Editing an antibody against the McjB C-terminal domain

An aspartate in a short surface loop was the landmark of this site, with an arginine-bearing loop close by. The target was an Actinomycetes protein containing a microcin J25-processing McjB C-terminal domain, and the binder was an antibody Fv. All structures and changes in binding described here were computed, and none was checked by experiment.

Target sequence: MTGIRARLAVGVARVLITLPPRRLARAVAFLHRGARPASAELTQRARDTVCATSARCTGQGCLPRSVAVVVYCRLHGRAPDWCTGFALDPFTAHAWVEVDGAPVGEPPKVAEYIISQAVRLRSPAAA

Starting antibody: VH: QVQLVQSGAEVKKPGASVKVSCKASGYNINEHAMHWVRQAPGQGLEWMGYISPLLDLTKYNEKFKGKATMTSDTSASTAYMELSSLRSDDTAVYYCARGERGSLAFAYWGQGTTVTVSS VL: DIVMTQSPSTLSASVGDRVTITCKASQSISKNLAWYQQKPGKAPKLLISDASTLQSGVPSRFSGSGSGTEFTLTISSLQPDDFATYFCQQTLYLPLTFGQGTKLEIK

Backbone model:
């Protein structure tokens, strides 16, 4: 079950990352619909599982990894926040997921990156 | 029920340090980032940073780097914030705060700890 | 850093009035905005998250609206318990930033 969900998440992420940045962010926002917040534990397991499933999601594969983590958590009815951003010295572009504002499974320096896009999970409106 | 109970008021002289505690109950402190917010007398709210014990991450607002140090003791269910080299403009109420899971809107607040720095 | 600007800074009103407080962000934050109420000597209380989501236990006379850069908090019929200071907060980017506050006073 875990392996099937991981392969599906990786496959979906490979398609979604071909989208332009603005459309990718909208796709992530769509994936958030109806999802409950992911725990840091689930999000870390998702990251580990996605990386174990696909070499594209390891090392320099931050973008497909981040999207695959969102999709994997979504298959569990959950979602983390999704971020892209950069450092300037040297210039480094990166994509990651967050819980409670903290990057999950990233080196500590990523918490200091300048965020260029953020898609945060929203609560449903009160009826 | 989630509760955050902070240590009592402190009066300090310039140059001293203070360590504010925030004891959490009703949840596992390891599972959520703890944020710190300060409010100087008659002023608004300033976000100071967070500590995420599970993720082993601490992030400070640039304004408070070198001033504040955030730590936690998960076995004691307690977060700490230490302020060093205190000055009179460090006089404020300091809050610990937490959102619902995954939220940066703070649903849970400690009662606040007043730190007064005077000669 | 995203600057949050509230207006007005102080608002005098009577019980039963409809009150509106405005919060402007220095750049688009979508719906990533929270509203807090704070009474003297007390911690802030979260009223609204995600611009319009009313928190559990908050009276229905409170409502929030807006998206992008401009947001409002509305109290439809002011009650005595509502005299307090109100803060907005953006929740999109770190550092998290708050508006300077709006003090709602009895007329």
């Amino acid at each position: 079950m875990t392996g099937i969900r991981a392969r599906l998440a990786v496959g979906v992420a490979r398609v979604l990352i071909t989208l332009p940045p603005r459309r990718l962010a909208r796709a992530v926002a769509f994936l958030h619909r109806g999802a409950r917040p992911a725990s840091a534990e689930l999000t870390q397991r998702a990251r580990d599982t996605v990386c174990a499933t696909s070499a594209r999601c390891t090392g320099q594969g931050c973008l497909p990894r981040s999207v695959a983590v969102v999709v994997y958590c979504r298959l569990h009815g959950r979602a983390p926040d999704w971020c892209t951003g950069f450092a300037l010295d040297p210039f480094t572009a990166h994509a990651w997921v967050e819980v409670d504002g903290a990057p999950v499974g990233e080196p500590p320096k990523v918490a200091e990156y300048i965020i260029s896009q953020a898609v945060r999970l929203r609560s449903p409106a009160a009826a | 029920q989630v509760q955050l109970v902070q240590s009592g008021a402190e009066v300090k002289k310039p140059g001293a340090s203070v360590k504010v505690s925030c004891k959490a109950s009703g949840y596992n402190i390891n599972e959520h980032a703890m944020h710190w917010v300060r409010q100087a007398p008659g002023q608004g709210l300033e976000w100071m940073g967070y500590i995420s014990p599970l993720l082993d991450l601490t992030k400070y607002n640039e304004k408070f780097k070198g001033k504040a140090t955030m730590t936690s003791d998960t076995s004691a269910s307690t977060a700490y914030m230490e302020l060093s080299s205190l000055r009179s403009d460090d006089t404020a109420v300091y809050y610990c705060a937490r959102g619902e899971r995954g939220s940066l809107a703070f649903a849970y607040w400690g009662q606040g700890t007043t730190v007064t720095v005077s000669s | 850093d995203i600057v949050m600007t509230q207006s007005p800074s102080t608002l005098s009103a009577s019980v039963g009035d409809r009150v509106t407080i405005t919060c402007k962000a220095s750049q688009s934050i979508s719906k990533n905005l929270a509203w807090y109420q704070q009474k003297p000597g007390k911690a802030p209380k979260l009223l609204i998250s995600d611009a319009s989501t009313l928190q559990s236990g908050v009276p229905s006379r409170f409502s929030g609206s807006g998206s992008g850069t401009e947001f409002t908090l509305t109290i439809s019929s002011l009650q005595p318990d509502d005299f307090a200071t109100y803060f907005c907060q953006q929740t999109l980017y770190l550092p998290l930033t708050f508006g300077q506050g709006t003090k709602l006073e009895i007329k």

Antibody residues carry the prefix HC (heavy chain) or LC (light chain), and unprefixed residues belong to the target. Numbering runs sequentially along each chain rather than by an antibody scheme. At the outset, the heavy chain held that aspartate, Asp100, while the light chain met Arg120 and Arg122. Each design was compared with its parent sequence, the best found up to that point.

Design 1 combined LC Lys31→Asp and LC Asn32→Lys in CDR-L1. The original lysine rested against Arg122, and the asparagine grazed Arg120. The pair was expected to weaken binding greatly. No reliable bound arrangement emerged, so contacts could not explain the loss.

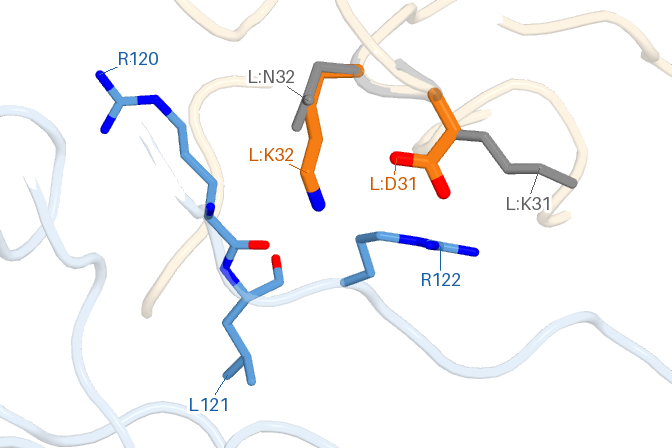
LC Lys31→Asp and LC Asn32→Lys overlaid on the parent's pose, with old side chains gray, new ones orange, and target Arg120, Leu121 and Arg122 blue. Dashes in these pictures mark polar contacts in a single prediction; the text follows the consensus of the predictions, so the two can differ.

Design 2 paired LC Asn32→Lys, beside Arg120, with HC Leu54→Thr in CDR-H2, where the leucine lay against Ala40 and Glu41. The variant's predicted grip on the target loosened sharply. Its placement was uncertain, and neither edit could be blamed individually.

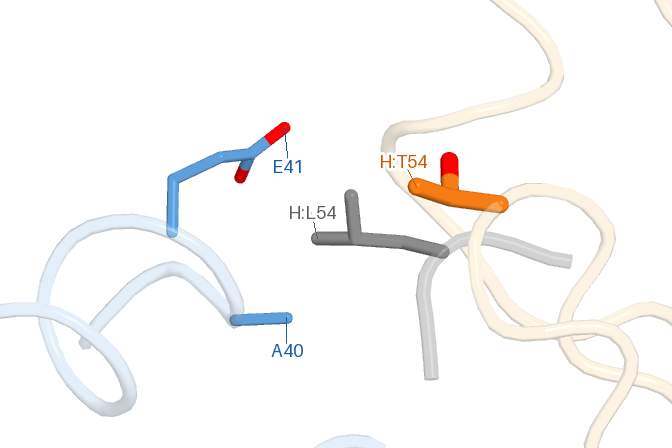
HC Leu54→Thr overlaid on the parent's pose, near target Ala40 and Glu41.

Design 3 made HC Leu54→Ile, at that same contact, and LC Leu92→His in CDR-L3. LC Leu92 touched Ala118 and hydrogen-bonded through its backbone to Arg120. The prediction marked these edits as strongly affinity-reducing. The antibody sat differently, with LC His92 bonding to the backbones of Tyr113 and Ile115 and HC Ile54 finding no lasting partner. The new bonds apparently did not make up for leaving the original arrangement.

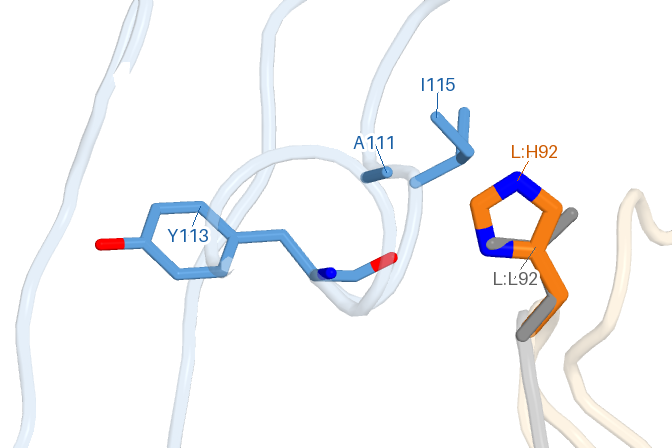
LC Leu92→His near target Ala111, Tyr113 and Ile115, with the parent overlaid on the variant's pose.

Design 4 introduced HC His32→Arg, HC Lys59→Arg and HC Gly102→Ala. The histidine brushed Asp100, to which the glycine's backbone was hydrogen-bonded, while the lysine bonded to the Ala111 backbone and formed a salt bridge with Glu112. Relative to the parent sequence, the edits greatly weakened the modelled association. No dependable complex was obtained. An added methyl group may have crowded CDR-H3 near Asp100, but that edit was not tested alone.

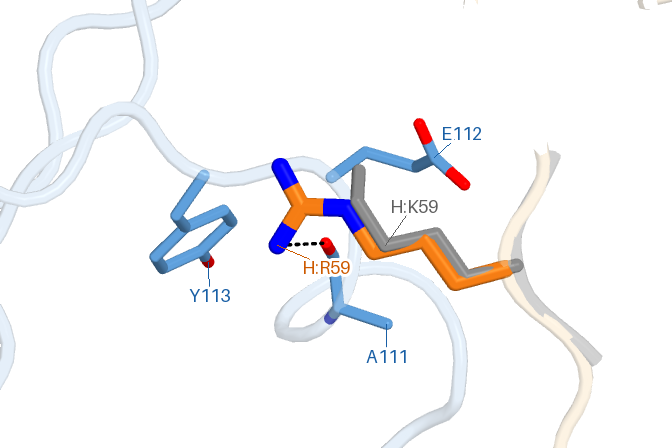
HC Lys59→Arg beside target Ala111, Glu112 and Tyr113.

Design 5 comprised HC Ala33→Thr, LC Lys31→Asp and LC Leu94→Tyr. The CDR-H1 alanine touched Asp100 and bonded to it through its own backbone, the lysine lay against Arg122, and the CDR-L3 leucine skimmed Gly101. These edits were expected to improve binding, and the design became the parent sequence.

HC Thr33 kept the alanine's contacts and added hydrogen bonds to the side chain and backbone of Asp100. LC Asp31 formed a salt bridge with Arg122, and LC Tyr94 lay against Gly101 and bonded to its backbone. Elsewhere, the HC Glu100 backbone engaged Asp100 and HC Ser103 met Ser123, while HC Tyr50 lost its bond to Gly101 and CDR-H2 lost some contact with Ala40 and Glu41. Each edit plausibly helped: a small hydroxyl suits a carboxylate, an acid complements arginine, and glycine leaves its backbone open to a tyrosine. Their shares could not be separated.

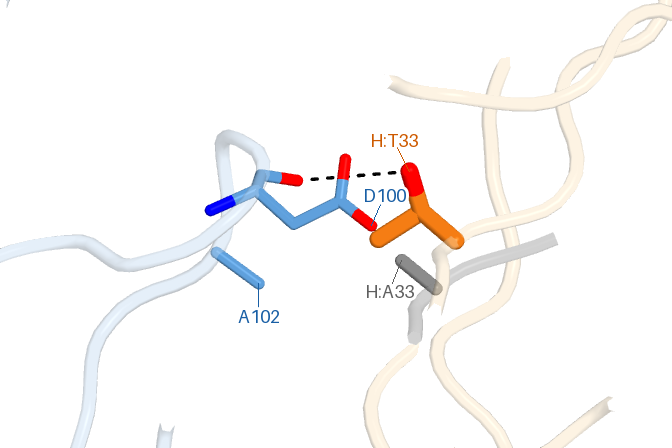
HC Ala33→Thr beside target Asp100 and Ala102.

Design 6 joined HC Leu55→Val with LC Asp50→Leu. The leucine contacted Ala102, and the CDR-L2 aspartate lay against Arg122 and hydrogen-bonded to the Ser123 backbone. The computed grip loosened considerably. HC Val55 touched Val104 instead, LC Leu50 stayed against Arg122 without the hydrogen bond, and HC Ser103 lost Ser123. Removing a polar, negative group beside an arginine was a likely cost, although the shorter valine may also have mattered.

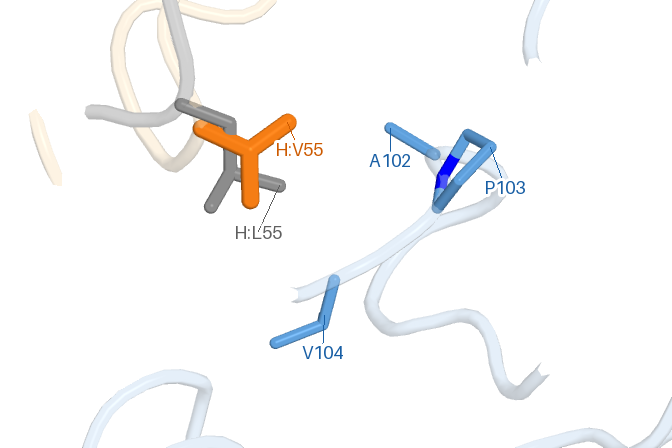
HC Leu55→Val beside target Ala102, Pro103 and Val104.

Design 7 carried HC Leu104→Phe and LC Tyr94→Leu. The CDR-H3 leucine leaned on Arg120, and the tyrosine held Gly101. The pair was predicted to be strongly affinity-reducing, and the antibody could not be placed with confidence. Leucine could not supply the tyrosine's hydroxyl, and phenylalanine may have been too bulky beside Arg120, but both explanations remained conjecture.

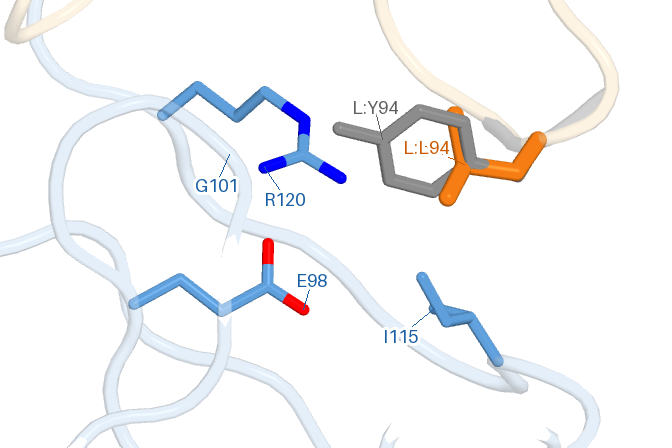
LC Tyr94→Leu overlaid on the parent's pose, near target Glu98, Gly101, Ile115 and Arg120.

Design 8 made HC Leu54→Tyr and LC Leu92→Gln. The first leucine now only grazed Ala40, whereas the second nestled against Ala118 and Arg120 and bonded to the arginine through its backbone. Compared with the parent sequence, the predicted association was far weaker, with no trustworthy structure to inspect. Together with design 3, this suggested that LC position 92 preferred a nonpolar side chain, though HC position 54 had changed both times.

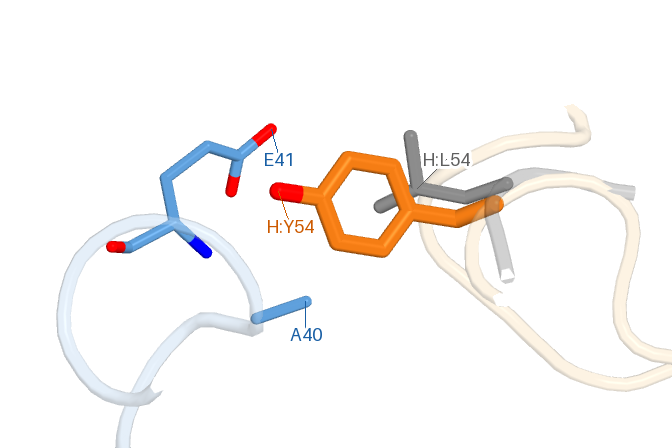
HC Leu54→Tyr overlaid on the parent's pose, near target Ala40 and Glu41.

Design 9 combined HC Leu54→Thr, at the glancing contact with Ala40, and LC Ser30→Asp, where the serine had no consistent partner. The edits were expected to improve binding, and both were carried forward. The threonine still only brushed Ala40 and the aspartate made no stable contact, although HC Gly102 gained a hydrogen bond between its backbone and that of Ser123. Direct contacts explained little, but extra negative charge on the loop facing the target's arginines may have helped at a distance.

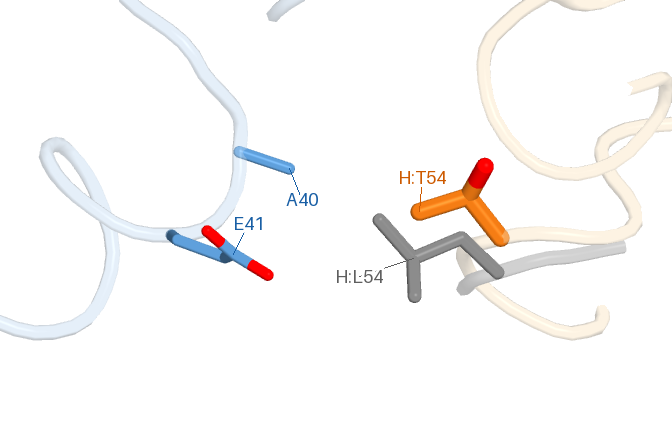
HC Leu54→Thr beside target Ala40 and Glu41.

Design 10 paired HC Asn30→Thr with LC Asn32→Lys. The heavy-chain asparagine had no regular contact, and the light-chain one skimmed Arg120. The modelled grip tightened, and this design became the parent sequence. LC Lys32 lay along Arg120 and hydrogen-bonded to the backbones of Arg120 and Leu121, while HC Thr30 remained unengaged. HC Arg101 gained contact with Ser39, and the bond from HC Gly102 to Ser123 disappeared.

The lysine was the likelier contributor, since its long side chain can carry an amino group to backbone carbonyls. This sequence also contained every edit from designs 1 and 2, so their effects apparently depended on the surrounding residues.

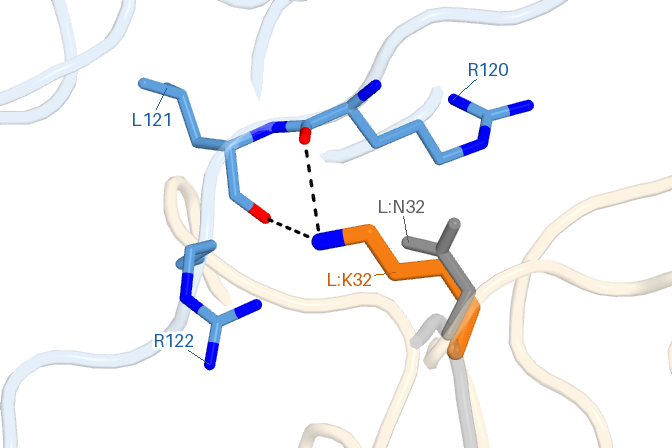
LC Asn32→Lys beside target Arg120, Leu121 and Arg122.

Design 11 introduced HC Thr33→His and LC Thr53→Val. The first threonine was hydrogen-bonded to Asp100, and the second touched Ala125. The computed verdict was affinity-reducing. HC His33 bonded to the backbones of Val99 and Asp100 but no longer to the aspartate's side chain. HC Glu100 also let go of Asp100, although HC Arg101 and HC Gly102 engaged it. Because LC Val53 kept its contact, the larger histidine seemed the more probable cause.

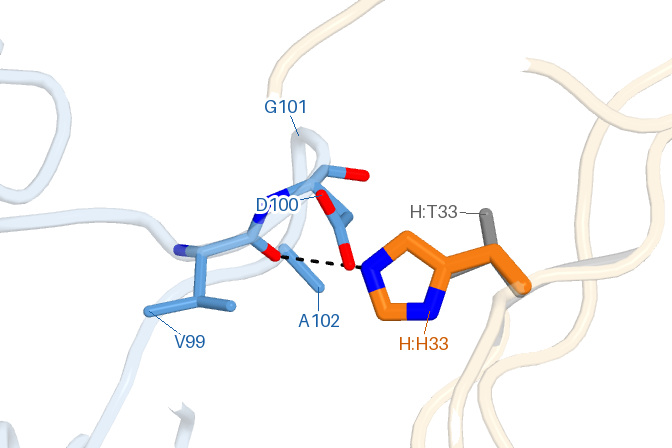
HC Thr33→His beside target Val99, Asp100, Gly101 and Ala102.

Design 12 comprised HC Glu31→Tyr, LC Gln55→Tyr and LC Tyr94→Ser. The glutamate and glutamine lightly touched Asp100 and Ala126, respectively, while LC Tyr94 held Gly101. Relative to the parent sequence, the edits severely weakened the predicted association, and no convincing complex emerged. As in design 7, losing the tyrosine's ring and reach was a plausible cause, though the accompanying edits could also have been responsible.

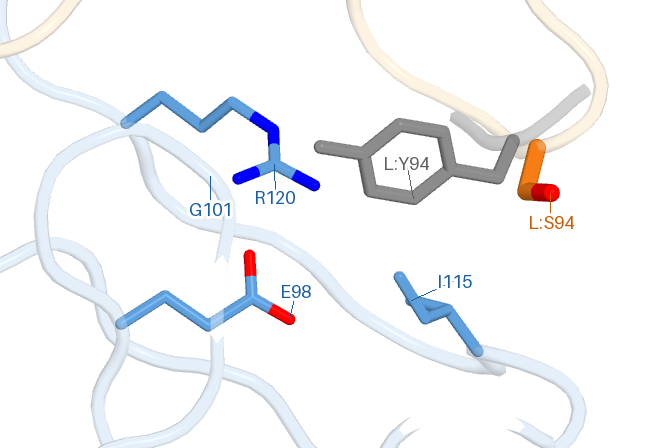
LC Tyr94→Ser overlaid on the parent's pose, near target Glu98, Gly101, Ile115 and Arg120.

Design 13 made HC Arg101→Lys and LC Leu54→Ile. The CDR-H3 arginine rested on Pro37 and Ser39, and the leucine grazed Ala126. These edits were expected to leave binding about as it was, and the parent sequence was retained. HC Lys101 kept only Pro37, LC Ile54 still grazed Ala126, and HC Thr33 lost its bond to the Asp100 backbone. Both replacements preserved side-chain character, which probably explained the tolerance.

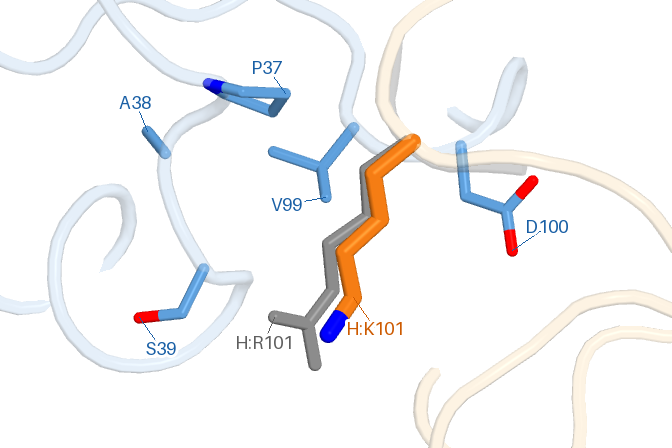
HC Arg101→Lys beside target Pro37, Ser39 and Asp100.

Design 14 joined HC Tyr50→His with LC Leu54→Trp. The tyrosine lay against Ala102, and the leucine just reached Ala126. The predicted grip loosened drastically. With the bound geometry unresolved, it was unclear whether poorer packing at Ala102 or the bulk of tryptophan was responsible.

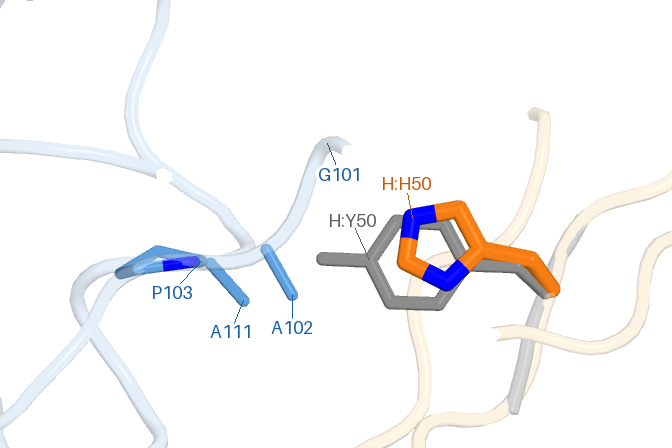
HC Tyr50→His overlaid on the parent's pose, near target Gly101, Ala102, Pro103 and Ala111.

Design 15 carried HC Leu57→Val and LC Asp31→Lys. The leucine contacted Pro108, and the aspartate formed the salt bridge with Arg122. The prediction classed the pair as affinity-reducing. HC Val57 merely brushed Pro103 and Ala111, while LC Lys31 put a positive charge beside Arg122. LC Lys32 also lost its bond to the Arg120 backbone, and HC Arg101 lost Ser39. Charge repulsion was a likely cause, perhaps compounded by looser packing.

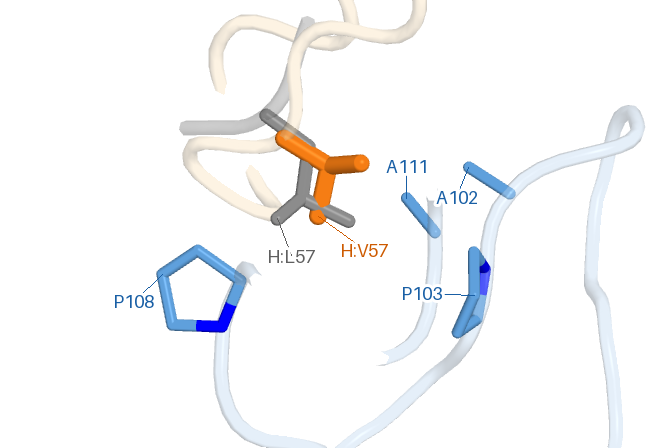
HC Leu57→Val beside target Ala102, Pro103, Pro108 and Ala111.

Design 10 was the best overall, predicted to bind far better than the starting antibody and with a confidently modelled interface. It carried HC Asn30→Thr, HC Ala33→Thr, HC Leu54→Thr, LC Ser30→Asp, LC Lys31→Asp, LC Asn32→Lys and LC Leu94→Tyr.

Final antibody: VH: QVQLVQSGAEVKKPGASVKVSCKASGYNITEHTMHWVRQAPGQGLEWMGYISPTLDLTKYNEKFKGKATMTSDTSASTAYMELSSLRSDDTAVYYCARGERGSLAFAYWGQGTTVTVSS VL: DIVMTQSPSTLSASVGDRVTITCKASQSIDDKLAWYQQKPGKAPKLLISDASTLQSGVPSRFSGSGSGTEFTLTISSLQPDDFATYFCQQTLYYPLTFGQGTKLEIK

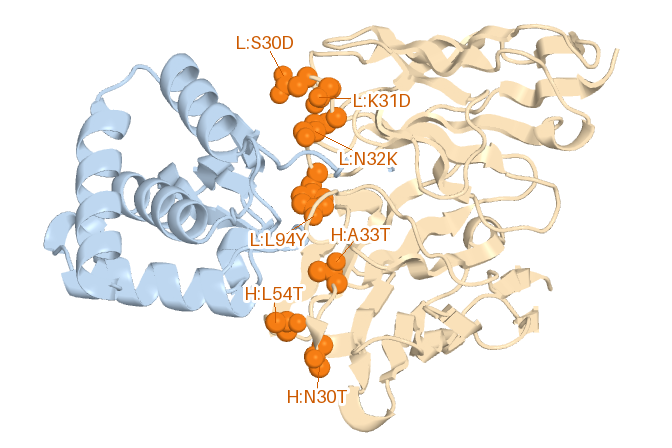
The whole final complex, with the target pale blue, the antibody pale orange, and side chains that differ from the start as orange spheres.

The predictions favored a binder that held both the aspartate loop and the arginine loop. At Asp100 and Gly101, they favored a small hydroxyl side chain at HC position 33 and a tyrosine at LC position 94. From Arg120 to Ser123, they favored acids at LC positions 31 and 50 and, once the other retained edits were present, a lysine at LC position 32 to reach the backbone. Packing came from LC Leu92 and HC Leu104 at Arg120, and from HC Tyr50, HC Leu55 and HC Leu57 across Ala102, Val104 and Pro108.

The predictions disfavored designs with histidine at HC position 33, shorter side chains at LC position 94 or HC positions 55 and 57, a polar residue at LC position 92, or a positive or nonpolar replacement for the acids beside Arg122. Because every design changed several residues together, each of these preferences remained an inference.